# Tuning a nanobody against Peptidase E

The target is Peptidase E from Bacteroidota: MSGFILSLIFCSLMHPVHISSLNIEYNDSRKAFIVSFKMNKEDLESAVQFKYNKIVKILENEDNNEADKWVNSYILDNFALIINDKDKTRNKLKFVSKSTDNESLWFIYEYKFNGKLKSVVVKNRILQDLYMDQVNLLIFTYREIQNAFKLRYNENVAEIDLKKVS

The starting nanobody, numbered sequentially along its chain: EVQLVESGGGLVQPGGSLRLSCTASGMDISRYPMGWYRQAPGNQRELAATIGVLGSTGYADSVKGRFTISRDKNTVYLQMNSLKPEDTAVYYCHLLRWGNVLDDGDYWGQGTQVTVSS

Modelled complex:
Amino acid sequence: MSGFILSLIFCSLMHPVHISSLNIEYNDSRKAFIVSFKMNKEDLESAVQFKYNKIVKILENEDNNEADKWVNSYILDNFALIINDKDKTRNKLKFVSKSTDNESLWFIYEYKFNGKLKSVVVKNRILQDLYMDQVNLLIFTYREIQNAFKLRYNENVAEIDLKKVS
Amino acid sequence: EVQLVESGGGLVQPGGSLRLSCTASGMDISRYPMGWYRQAPGNQRELAATIGVLGSTGYADSVKGRFTISRDKNTVYLQMNSLKPEDTAVYYCHLLRWGNVLDDGDYWGQGTQVTVSS
């Protein structure tokens, strides 16, 4: 008798819910937005592979930073922070730190900004090239103002008009 | 140059089925998210179905359970079952050339008419 083949089609191990989170919070003493991503590591490895034809493994230590370089490129290709109708994301979004756990990668950036904030537009389509059900949560905090958004494949832009809230 | 060519539209009775195809020339579409949009007379163009690079799918509520998007090599399909008069529209194949989020290329086919006549 040939052995029983356990046909566990991968359904039980897939990500049944695809979620990332993004926190953007203005720090008055630093005159900067702190931009914090939480994303699934395996999904990012897949996204890098499909977009750039690079096979990478995200590791906790810093001994191999090539994966982080490609993840940074992926973020910059799929995220924009537009302040007062000006997109300076590539020039002003500065990497600060990374951390990992078993499932997630945390990437933290700083965006220096000193002046009157009139409007914010956030574009975030991270992992929506892979998963049509990917939801990218956004919490935006500026002093006493906090907004939350769920960014989906065809609704991946959040607009905040601060001129009316003075 | 990227061109998207749809086929498979036509006239069908309510409850019938159609299979739309979209084939690209000038690029390997397997690396990009693809979709089918539709536009009924007097309405804005709306998303009906999407498929990601790994085969993940998404559907508008109005077509969920009746339509199935799939891809094979350089072709994207939309199987439309249990068609209703409300499905009457021009159906457009869409490719989002996923480059820079601020400088993407959207490519659209010419559209194929689907008419569900009572």

Every structure and outcome here is a computed prediction, not a measurement.

1. Problem: Would you expect I51Y+L54T+L102F in the binder to destabilise the complex? Solution: Yes, it is likely destabilised. In the starting design, our first reference, L54 rests against target L130, and L102 against target A80, D87 and K123. The mutant cannot be placed reliably on the target, so the cause is unclear and the reference stays.

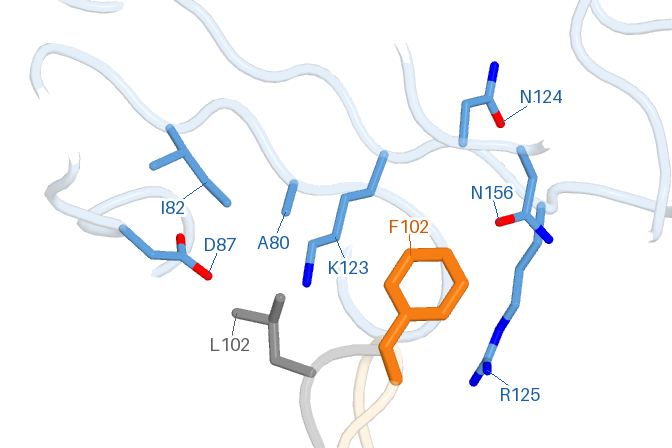
L102F near target A80, D87 and K123, with the old side chain gray, the new one orange and target residues blue. Each close-up shows one of several predicted models, with close polar atoms joined by dashes; the text counts only contacts that most of the models share.

2. Problem: Does T57L+L96F+L102P weaken or strengthen binding? Solution: It greatly weakens predicted binding. Binder T57 and L96 only graze the target, whereas L102 sits against it. Proline there may distort the CDR3 loop, but there is no dependable structure to confirm this.

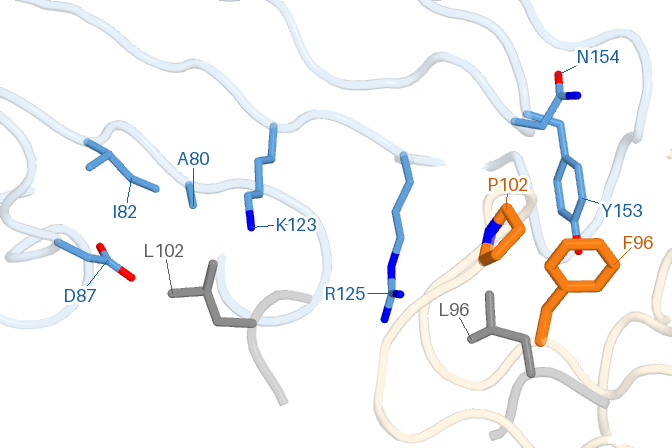
L102P and L96F, overlaid on the reference pose, with target A80, D87, R125 and Y153.

3. Problem: What does T50L+I51L+L54F+G58T do to affinity? Solution: It lowers predicted affinity. All four replacements fall in CDR2, where T50 lies against target M132 and Y153, and L54 against target L130. Added bulk may crowd this patch, though the mutant's placement is uncertain.

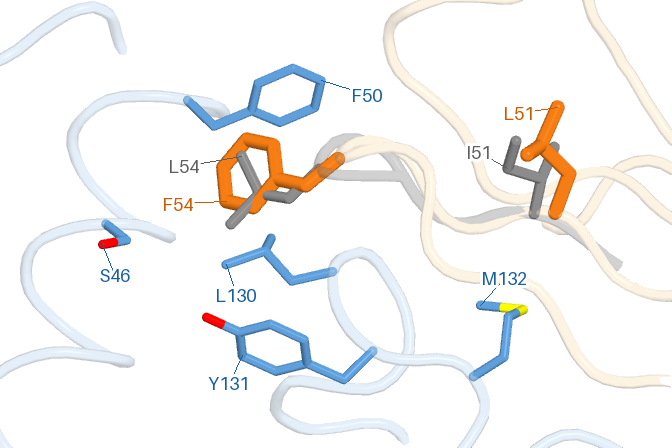
L54F and I51L with target F50, L130 and M132.

4. Problem: Would you expect T50L+G99V+V101Q+D104N to destabilise the complex? Solution: Yes, likely severely, and no convincing pose emerges. In the reference, the backbones of G99 and V101 hydrogen-bond to the target, and D104 forms a salt bridge with target R125. Restricting the glycine, making the valine polar or removing the charge could each contribute, as could T50L.

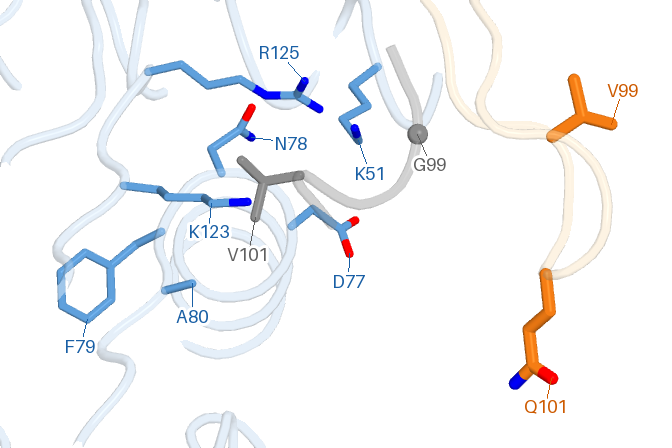
V101Q and G99V, overlaid on the reference pose, with target K51, D77 and R125.

5. Problem: Does L54R+R97K+L102Y weaken or strengthen binding? Solution: It strengthens predicted binding, and this mutant becomes the reference. Binder R54 keeps the contact with target L130 and also reaches F50. Binder Y102 stays against target A80 and trades packing on D87 and K123 for a hydrogen bond to T89, suggesting that a hydroxyl suits this polar patch. Binder position 97 makes no lasting contact either way.

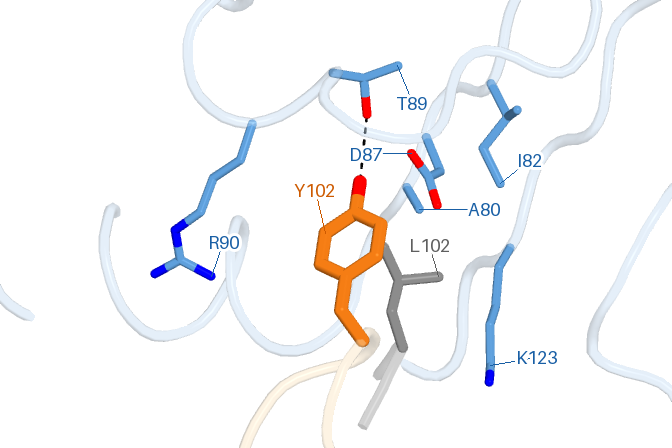
L102Y with target A80, D87, T89 and R90.

6. Problem: What does L96N+W98Y+G99K+G105R do to affinity? Solution: It raises predicted affinity, and all four CDR3 replacements carry forward. Where L96 only brushes target R125, N96 hydrogen-bonds to both R125 and Y153. Binder Y98 gives up some of tryptophan's broad packing for hydrogen bonds to target N78 and the backbone of D77. Binder K99 keeps a backbone bond to target K51, and R105 has no steady partner. The new polar bonds may outweigh the loss of the binder's D104 salt bridge and S56 packing.

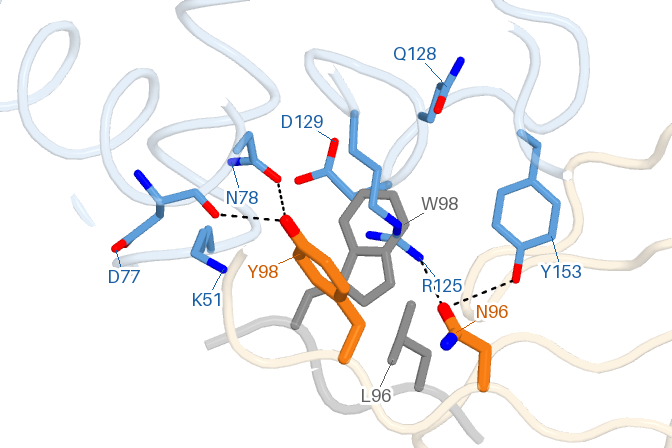
W98Y and L96N with target D77, N78, R125 and Y153.

7. Problem: Would you expect S56I+T57K+Y98W+V101Y to destabilise the complex? Solution: Yes, it is likely much less stable. Binder I56 packs against target Y131 and M132 but cannot make serine's hydrogen bond to the M132 backbone. Binder Y101 bonds to the backbone of target N78 instead of D77, and binder N96 loses its bond to target Y153. Fresh contacts apparently fail to compensate.

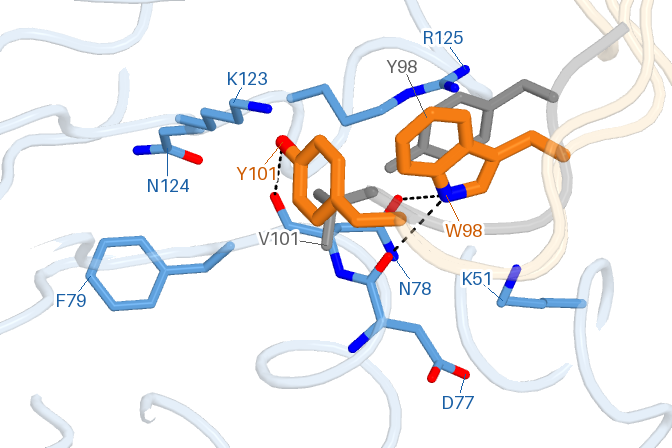
V101Y and Y98W with target D77, N78, F79 and K123.

8. Problem: Does S56N+Y98D+V101I weaken or strengthen binding? Solution: It sharply weakens predicted binding and leaves the pose unresolved. All three original residues hydrogen-bond to the target's backbone. Aspartate at 98 may be too short to replace tyrosine and may repel target D77, but its effect is not isolated.

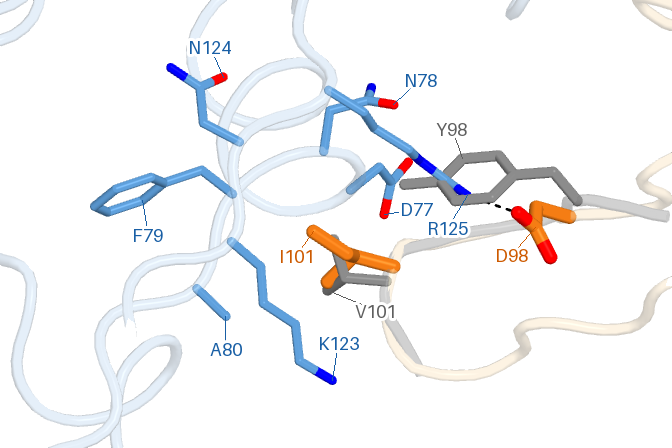
V101I and Y98D with target D77, N78, F79 and R125.

9. Problem: What does I29V+R54L+Y98W+Y102L do to affinity? Solution: It lowers predicted affinity considerably. Binder L102 cannot make the hydrogen bond that Y102 now forms with target D87. Binder N96 again loses its bond to target Y153, and V101 its packing on target D77. These losses seem to outweigh gains such as binder V53 and L54 meeting target L130.

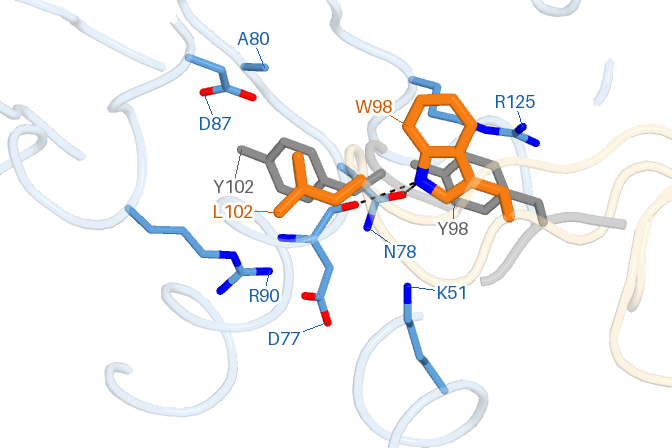
Y98W and Y102L with target D77, N78, D87 and R90.

10. Problem: Would you expect Y98W alone to destabilise the complex? Solution: Yes, it is likely destabilised, so Y98 stays. Tryptophan spreads across target R125, Q128, D129 and Y153 but drops the hydrogen bonds to D77 and N78. Binder N96 also loses its bond to target Y153. Tyrosine's polar fit appears to be worth more here than a larger ring.

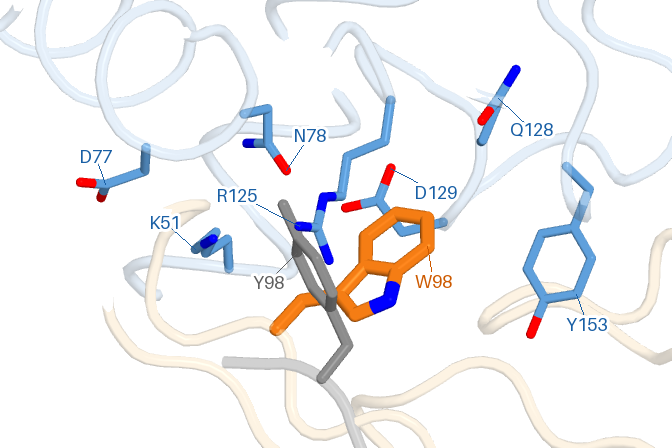
Y98W with target D77, N78, R125 and Y153.

11. Problem: Does P33D weaken or strengthen binding? Solution: It strengthens predicted binding and joins the reference. This CDR1 proline only skims target R125, M132 and Y153. Aspartate forms a salt bridge with R125, hydrogen-bonds to Y153 and packs against M132 and Y153, so a short acidic side chain plausibly complements the site.

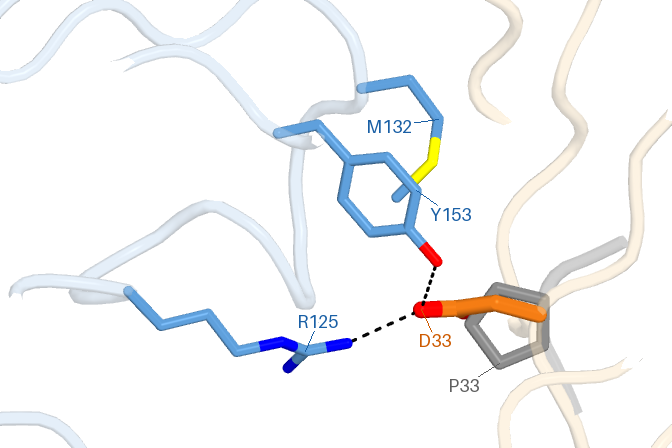
P33D with target R125, M132 and Y153.

12. Problem: What does T50L+G52K+S56P+Y98G do to affinity? Solution: Predicted affinity falls steeply, with no trustworthy pose. Glycine removes the tyrosine side chain that engages target D77, N78 and R125, while proline removes the serine that bonds to target M132. Larger residues at binder positions 50 and 52 may add crowding.

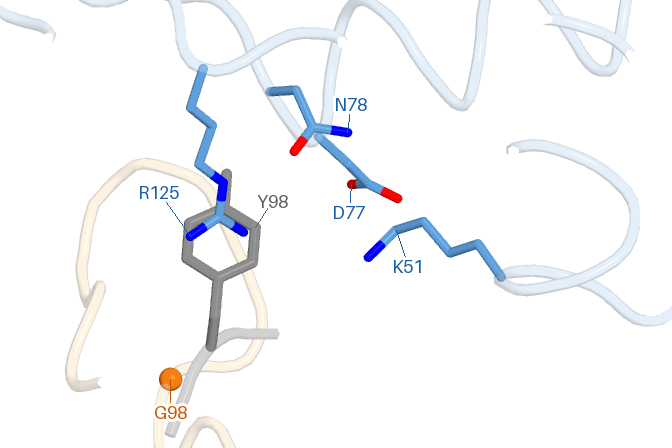
Y98G with target K51, D77, N78 and R125.

13. Problem: Would you expect V53P to destabilise the complex? Solution: No, stability likely stays about the same. Neither residue at this CDR2 position holds a steady contact with the target, which may explain the indifference. The reference keeps valine.

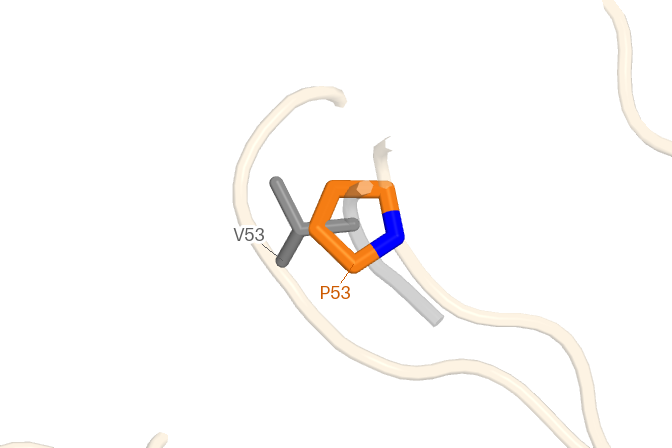
V53P, with no target residue close enough to draw.

14. Problem: Does I29V+R31P+D33P+V53P weaken or strengthen binding? Solution: It strengthens predicted binding, making this mutant the reference. Binder P33 still packs against target M132 and Y153 but gives up aspartate's salt bridge and hydrogen bond. The other three positions have no lasting contacts before or after. Contacts do not explain the gain, though the prolines might stiffen CDR1 and CDR2 in a useful shape.

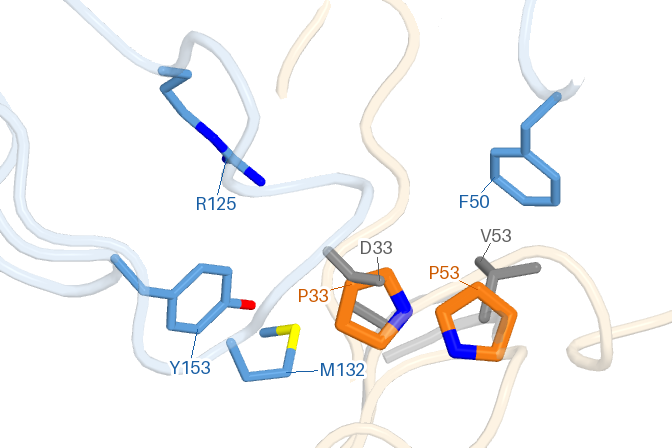
D33P and V53P with target F50, R125, M132 and Y153.

15. Problem: What does T50M+P53H+H94F+N100R do to affinity? Solution: It lowers predicted affinity by a wide margin. In the reference, T50 fits against target M132 and Y153, H94 grazes target Y153, and N100 leans on target D77. Every replacement is larger, so crowding is possible, but the mutant's pose is too uncertain to tell.

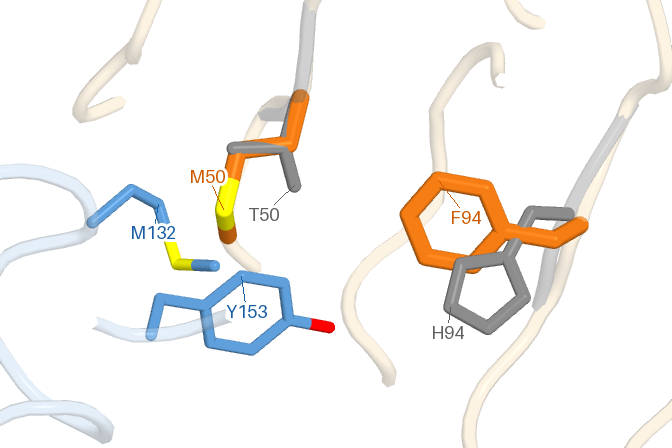
T50M and H94F, overlaid on the reference pose, with target M132 and Y153.

16. Problem: Would you expect G52Y+H94F+N96Y+Y102K to destabilise the complex? Solution: Yes, likely by a lot, and no clear binding mode remains. A bulky ring displaces binder N96, which bonds to target R125 and Y153. Lysine replaces binder Y102, which lies against target D87 and R90, and might be repelled by that arginine. No single replacement can be blamed.

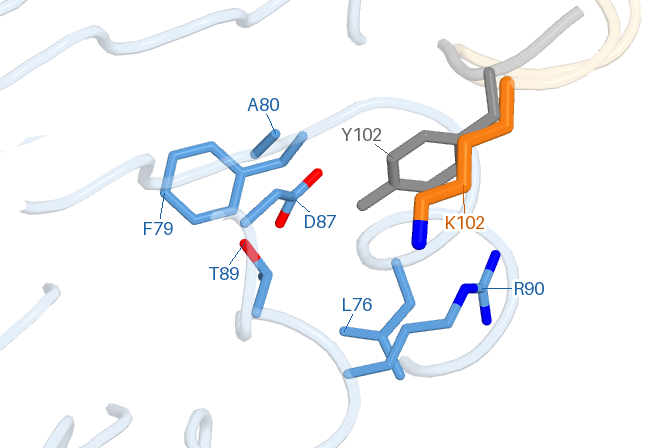
Y102K with target D87, T89 and R90.

17. Problem: Does G52Y+R54M+Y102R+D104W weaken or strengthen binding? Solution: It greatly weakens predicted binding. Binder R102 gains a salt bridge with target D87 but sits near the like charge of R90. Binder W104 loses the salt bridge to target R125 that D104 has regained in the reference. Binder M54 keeps the contact with target F50, while Y52 presses on target D129 and M132, and binder P33 and L47 lose their packing. Charge mismatch and a shifted fit may both contribute.

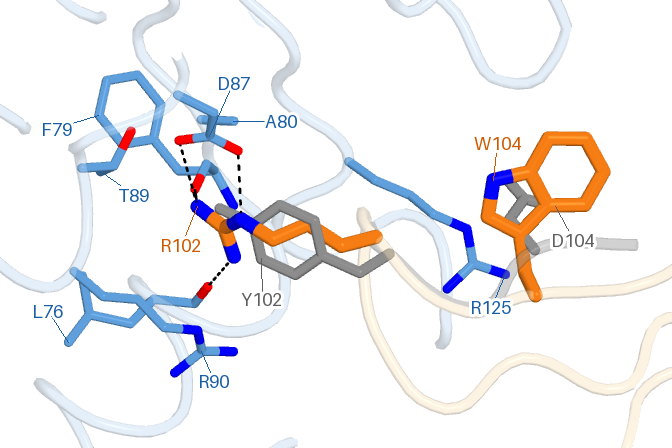
Y102R and D104W with target D87, R90 and R125.

The best design is mutant 14, predicted to bind far better than the start: EVQLVESGGGLVQPGGSLRLSCTASGMDVSPYPMGWYRQAPGNQRELAATIGPRGSTGYADSVKGRFTISRDKNTVYLQMNSLKPEDTAVYYCHLNKYKNVYDDRDYWGQGTQVTVSS

It carries I29V+R31P+V53P+L54R+L96N+R97K+W98Y+G99K+L102Y+G105R.

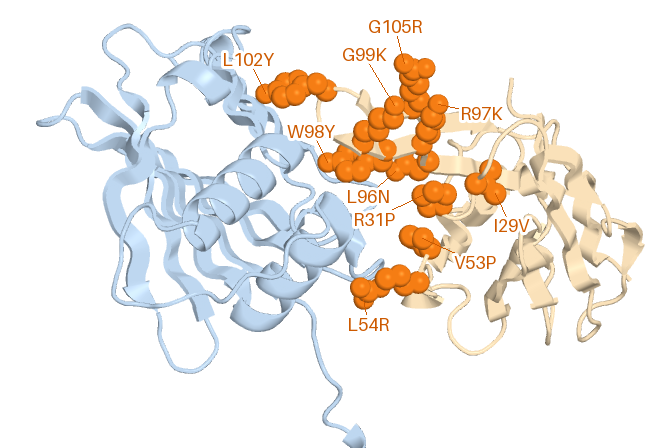
The final complex, with the target pale blue, the binder pale orange and side chains that differ from the start as orange spheres.

The predictions favor a CDR3 with well-placed polar groups: N96 bonding to target R125 and Y153, Y98 to target D77 and N78, Y102 to target D87, and an acidic D104 pairing with target R125. The backbones of binder K99 and the compact V101 bond to target K51 and D77, respectively. Of these choices, only tyrosine over tryptophan at 98 is tested alone.

Outside CDR3, they favor small binder residues at 33 and 50 against target M132 and Y153, with either proline or aspartate workable at 33. Binder S56 bonds to the target's M132 backbone, R54 lies against target F50, and framework L47 meets target N154.

The predictions argue against tryptophan at binder position 98. More tentatively, because the evidence comes from combined replacements, they also disfavor extra bulk at 50, 52 and 101, positive charge at 102, and giving up S56, the ring at 98 or the acid at 104.